The target was the NusG-like N-terminal domain-containing protein from Aquimarina.

Target sequence: MCISKPDQWYVLYVKARHERKIENLLKENQIETFLPLVKTVREWSDRKKEIEMPLFPSYIFVKINLKKDTHKVLSVKSYCFFIRFGEEFAKVHEYEINSIKLLLNMNVPMKVENYAPLLKVGEYRRIDKGALKGLNCEIIKADNENKVVVRIDSIKQNIVATVPSSCISEVVA

Starting nanobody, numbered sequentially: QLQLVESGGGLVQAGGSMRLSCAASRNIDDLTMGWHRQAPGKQRELVAKIDPFEADYADSVKGRFTISRDNTKNTVYLQMNSLKVEDTAVYYCAAGYPGLPLSYWGQGTQVTVSS

In silico complex, binder last:
């Protein structure tokens, strides 16, 4: 039986501040590409301007079949470098990609920080209802703030997002 | 798991040159490699780092120090020229995945610059 492996998400490392340029190049080469961007406000001498900045600087996610898409990867390999853990390319689960997309669509304050162990067993769970449906996260209530922590195991980082109370009023597993 | 072993330290006269080496136990192509130093009574500070695309330097060493890598030997170098007494420190090799904190450290090698 000859069954091709399905497309898989991988992590590419690119030169700093070239993420948008490389994303465009990858898409022009028909590579399914995800560059997570967050909105921020930057002050220039004459005006404030809303800009988008990479959530993970120098990282771009691509969904490819390495066996079928080798020529596409080779066409851009001088501009990007696959991240590896040991001898294998670092892989990202589909649910991790979907969690990032969900958080970005909420347009809430978020930051990336070092991967940390869970404080308590069972605190990290999949949400079944409401605005956070489908998210795997830990919910933290402290100092009148509601935070969700999403772990991206493949790059050893957490996303910490501050969410409105309405997002967590349906605390469901 | 990544092990880092520094070598090449020692005593040198001010104005002289010295080259530090850091051998890694695995392939380093996809890593950020760097050198930090800690002088007596001071906090550890970044000296230089190099990722797959570019090198970056502390202001105090720009133009005098050069970081480089030989991926075929899994080795990173720090070429130190025009050494000053204030460059005296224990020099540590460090490594991490690009975009992440440096999380692997060597044991350090002493560099002493005499006047």

All structures and binding outcomes described here were computed by a model, and none was measured.

The first mutant carried F53H in the binder's CDR2, where the phenylalanine lay against target residues Y13, V14, K15, Y79 and F81. The predicted effect on affinity was detrimental, and the starting design remained the parent sequence. The model could not place the mutant reliably, but the smaller, more polar imidazole probably suited this largely aromatic patch less well.

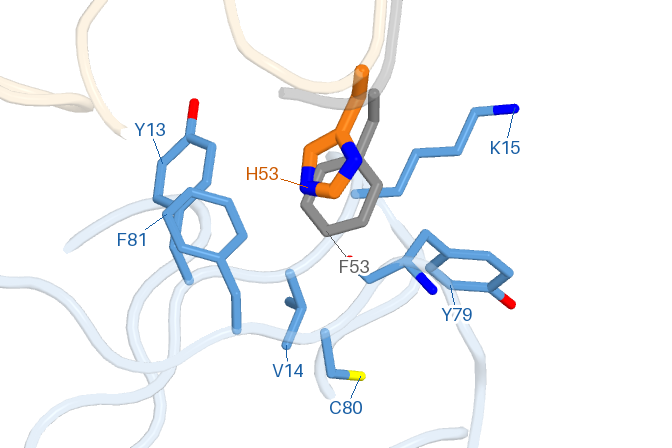
F53H beside target Y13, K15, Y79 and F81, with the old side chain in gray, the new one in orange and target residues in blue. Only one of the repeated predictions is pictured each time, with dashes for its possible hydrogen bonds; a bond that most other predictions lack is treated as absent in the text.

The next mutant combined D29P, F53L and G99L. In the binder, D29 of CDR1 had no consistent contact, F53 occupied the aromatic patch, and G99 of CDR3 made a backbone hydrogen bond to target Q157. In the computational screen, the combination was predicted to weaken binding, and it was dropped. No dependable complex emerged, and the loss could not be assigned to any one mutation.

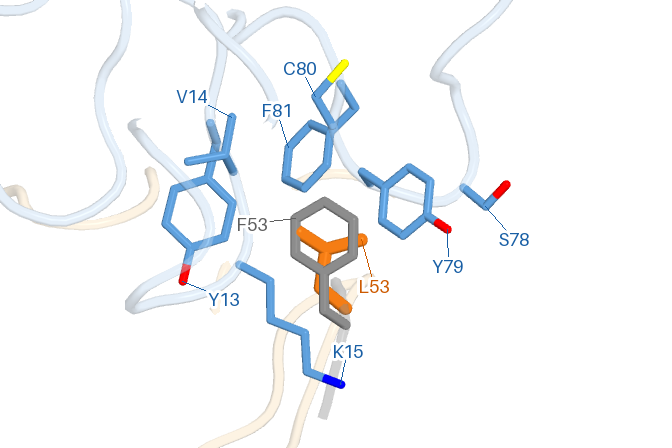
F53L among target Y13, V14, K15, Y79 and F81.

E54T changed a CDR2 glutamate that only grazed target K15 and A16. The binder's modelled hold became looser, so E54 stayed. The mutant's placement was uncertain, and such light contacts explained little, although losing a negative charge near target K15 may have mattered.

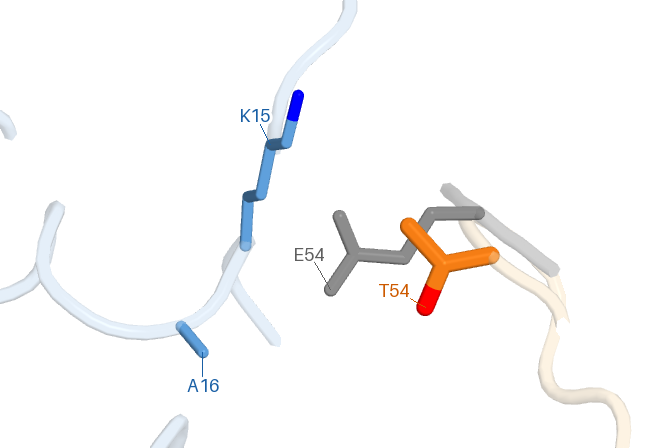
E54T next to target K15 and A16.

D51I, L100N and P101S were made together. Binder D51 had hydrogen-bonded to target Y13, while L100 rested on target Q157 and P101 brushed target N114. The set was a predicted loss for binding and was discarded. It gave no trustworthy structure. Isoleucine could not have kept the aspartate's hydrogen bond, but the CDR3 mutations may also have contributed.

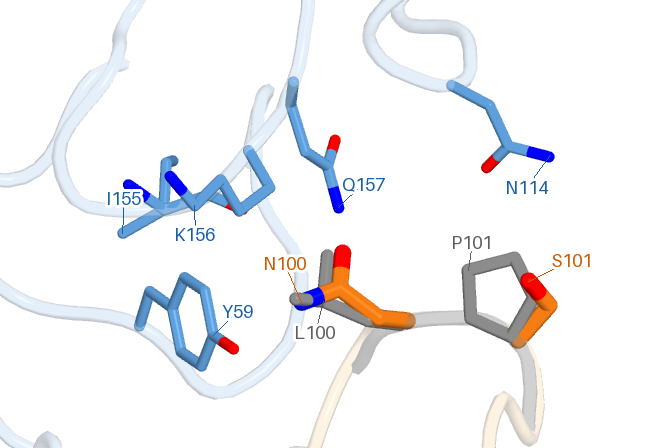
L100N and P101S, overlaid on the parent's pose, near target N114, K156 and Q157.

G99K put a long, positively charged side chain on the CDR3 glycine whose backbone bonded to target Q157. It left the nanobody a far stronger predicted binder, and this mutant became the parent sequence. K99 lay against target Y13, and the binder shifted on the target. In the new arrangement, binder D30 formed a salt bridge with target R84, binder Y97 hydrogen-bonded to target E87, and binder L100 met target F85. The gain plausibly came both from lysine's fit against the tyrosine ring and from this wider rearrangement.

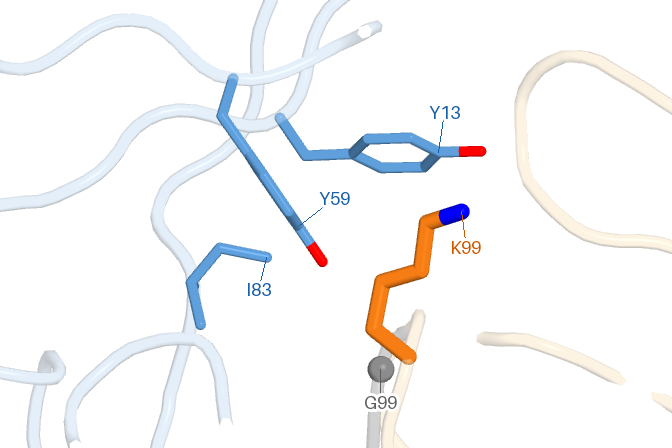
G99K with target Y13, Y59 and I83, the old binder overlaid on the new pose.

P98W replaced the neighbouring CDR3 proline, which also touched target Y13. The computed effect on affinity was strongly detrimental, and the proline was retained. No binding mode could be assigned with confidence. The bulky, rigid indole may have been too large for the space beside the target tyrosine.

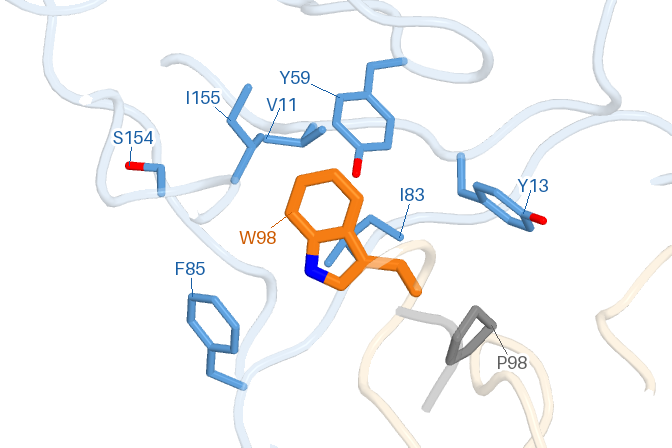
P98W near target Y13, Y59, I83 and F85.

L100I moved the branch point of the binder side chain resting on target F85. It was predicted to leave binding about unchanged and was not adopted. Isoleucine met the same ring, which suggested that this contact did not depend on leucine's exact shape.

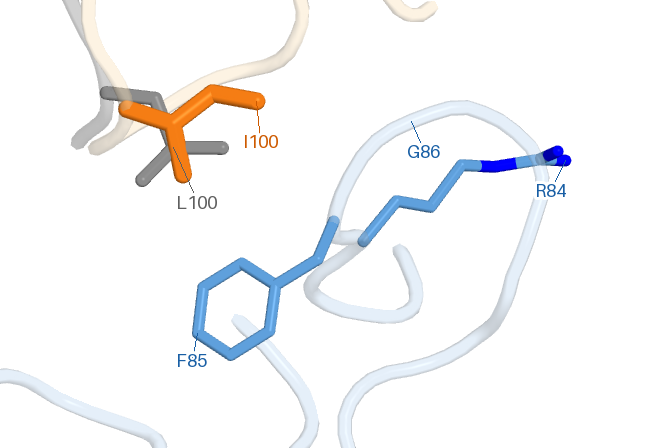
L100I beside target R84, F85 and G86.

Another mutant carried D30K, F53L and K99V. Binder D30 had touched target F81 and paired with target R84, F53 had covered the aromatic patch, and K99 had leaned on target Y13. The modelled hold was much looser, and the parent sequence stood. There was no reliable complex to inspect. Charge reversal near the target arginine, loss of the phenyl ring and shortening of the lysine were all possible causes.

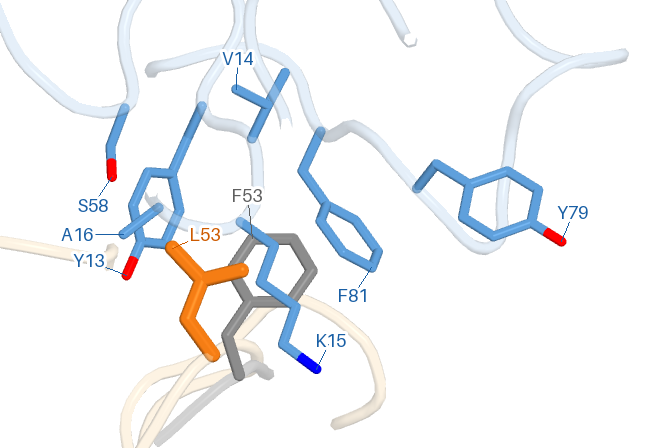
F53L, overlaid on the parent's pose, with target Y13, K15, Y79 and F81.

D51F, Y97W and K99M introduced more hydrophobic side chains into CDR2 and CDR3. Binder D51 and K99 had both contacted target Y13, the aspartate with a hydrogen bond, while binder Y97 lay along target R84 and bonded to target E87. The combination was a large predicted loss for binding and was rejected. Its geometry remained unresolved. Removing polar partners may have cost more than the added hydrophobic surface returned.

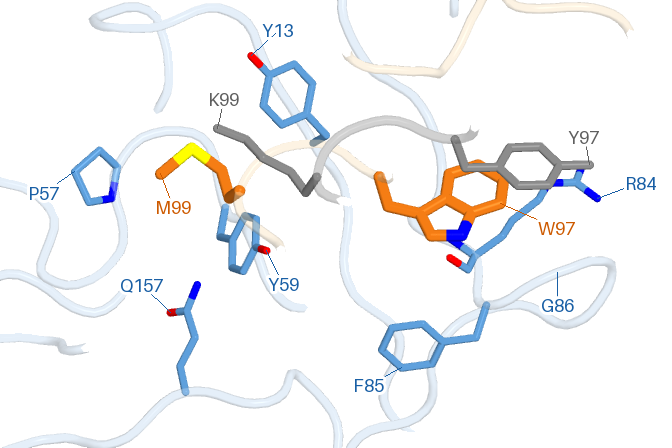
Y97W and K99M near target Y13, Y59, R84 and F85.

D30W, Y97A and K99W altered the binder's aspartate and tyrosine at target R84, along with its lysine at target Y13. They left the nanobody a far weaker binder in the prediction, and none was kept. The model found no convincing placement. Lost interactions around the arginine or crowding by the tryptophans could have been responsible.

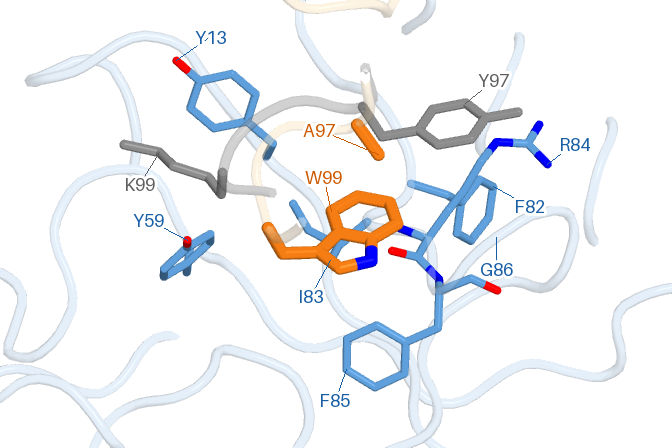
K99W and Y97A, overlaid on the parent's pose, with target Y13, Y59, R84 and F85.

K99V alone exchanged the binder lysine on target Y13 for a short, branched, uncharged residue. The predicted effect on affinity was severely detrimental, so K99 stayed. Valine touched target Y13 and Y59, the binder moved, and its Y97 gained a hydrogen bond to the backbone of target G86. These contacts did not explain the loss. Since glycine and valine both fared much worse than lysine, its reach, its charge or both probably mattered.

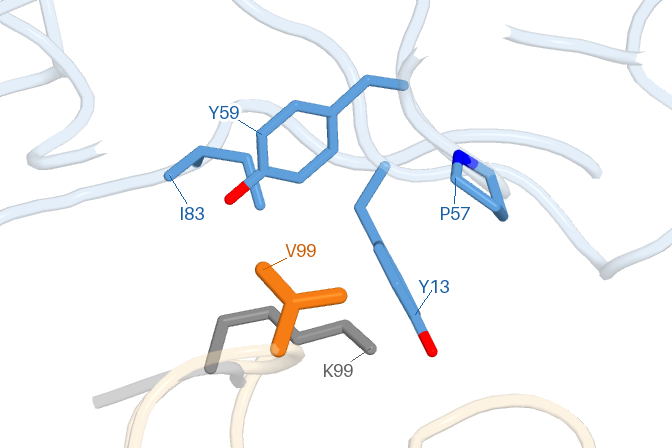
K99V among target Y13, P57, Y59 and I83.

L100Y put an aromatic ring in place of the CDR3 leucine on target F85. The screen predicted essentially unchanged binding, and the parent sequence was kept. Tyrosine contacted target I83 as well as F85 and hydrogen-bonded to the backbone of target S154. The extra interactions brought no evident benefit, perhaps because they only repaid the cost of taking the hydroxyl out of water.

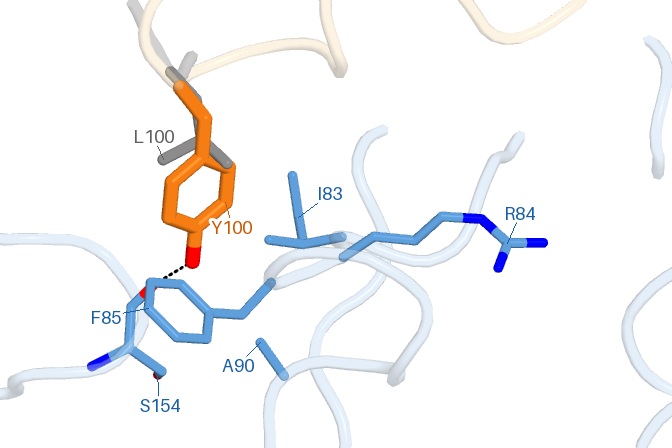
L100Y with target I83, F85 and S154.

F53V shortened the CDR2 residue spanning target Y13, V14, K15, Y79 and F81. The computed hold became far looser, and F53 was retained. The mutant could not be positioned with any certainty. Together with F53H, and consistent with the combinations containing F53L, this suggested that the patch needed a broad, nonpolar ring.

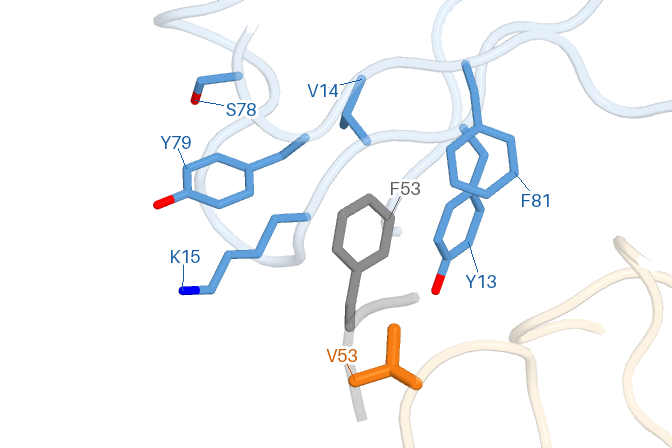
F53V beside target Y13, V14, K15, Y79 and F81.

P98L substituted a flexible aliphatic residue for the binder proline against target Y13. It was a predicted gain for binding and entered the parent sequence alongside G99K. Leucine kept the contact with target Y13 and also reached target F81. It probably filled space that proline left open, without the bulk of tryptophan.

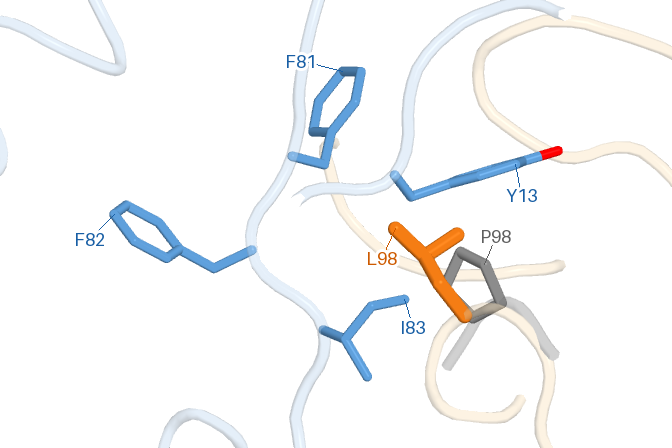
P98L near target Y13, F81 and I83.

D29E lengthened a CDR1 aspartate that only skimmed target F81. It left the nanobody an about equally good predicted binder and was not carried forward. Glutamate made fuller contact with the ring, but a charged group presumably gained little from a nonpolar surface.

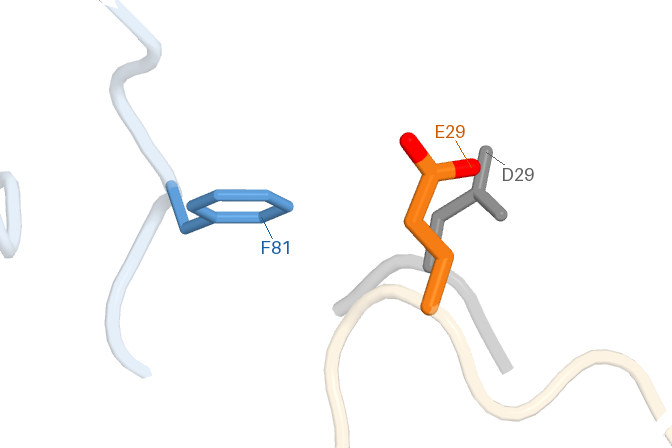
D29E next to target F81.

D29I, Y97H and L100Q came as one mutant. Binder D29 had been at the edge of target F81, Y97 had touched target R84 and G86 while bonding to target E87, and L100 had rested on target F85. The predicted effect on affinity was beneficial, and all three joined the parent sequence. I29 now sat against target F81. H97 still touched target R84 and G86, but its hydrogen bond went to the G86 backbone. Q100 stayed on target F85 and hydrogen-bonded to target K156 and the backbone of target R84. The hydrophobic contact and new hydrogen bonds may together have outweighed the loss of binder D30's salt bridge to target R84, though no mutation could be credited individually.

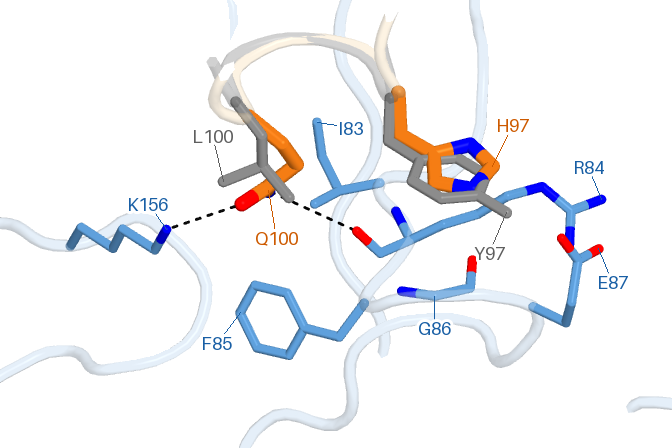
Y97H and L100Q with target R84, F85, G86, E87 and K156.

D51W, P52I and E54W added bulk across CDR2, where D51 and E54 by then both hydrogen-bonded to target Y13 and P52 touched target F81. The mutations were predicted to weaken binding greatly and were discarded. No credible complex was obtained. Lost hydrogen bonds, crowding and a loop reshaped by removing proline were all plausible reasons.

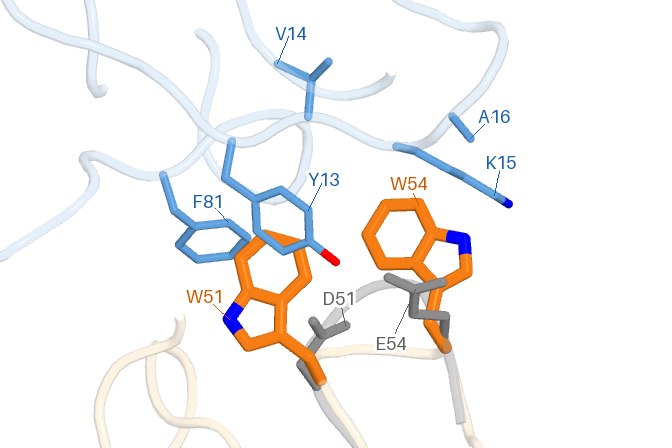
E54W and D51W, overlaid on the parent's pose, near target Y13, K15 and F81.

The best design overall carried D29I, Y97H, P98L, G99K and L100Q. It was predicted to bind far better than the starting nanobody, with a confidently modelled interface.

Final sequence: QLQLVESGGGLVQAGGSMRLSCAASRNIIDLTMGWHRQAPGKQRELVAKIDPFEADYADSVKGRFTISRDNTKNTVYLQMNSLKVEDTAVYYCAAGHLKQPLSYWGQGTQVTVSS

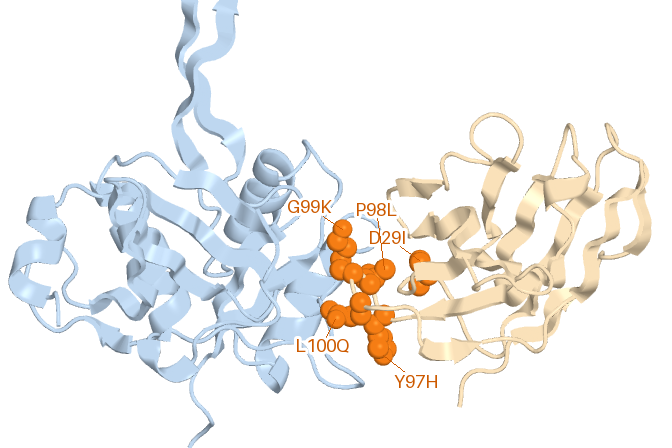
The final complex, with the target in pale blue, the binder in pale orange and the side chains that differ from the start as orange spheres.

The predictions favored a binder that surrounded target Y13 and F81. The clearest preferences were phenylalanine at binder position 53, a medium-sized aliphatic residue such as leucine at 98, and lysine at 99, which ended up against target Y13, Y59 and I83. Binder D51 and E54 supplied acidic hydrogen-bond partners for target Y13, although only E54 was tested alone, and binder I29, D30 and P52 lined target F81.

Along target R84 to G86, the favored design used polar side chains able to both pack and bond to the backbone, namely histidine at binder position 97 and glutamine at 100, supported only in combination with D29I. Binder positions 29 and 100 appeared the most tolerant of change. The predictions argued against smaller or more polar residues at 53, threonine at 54, tryptophan at 98, glycine or valine at 99, and combinations that traded the CDR2 acids for large hydrophobic side chains.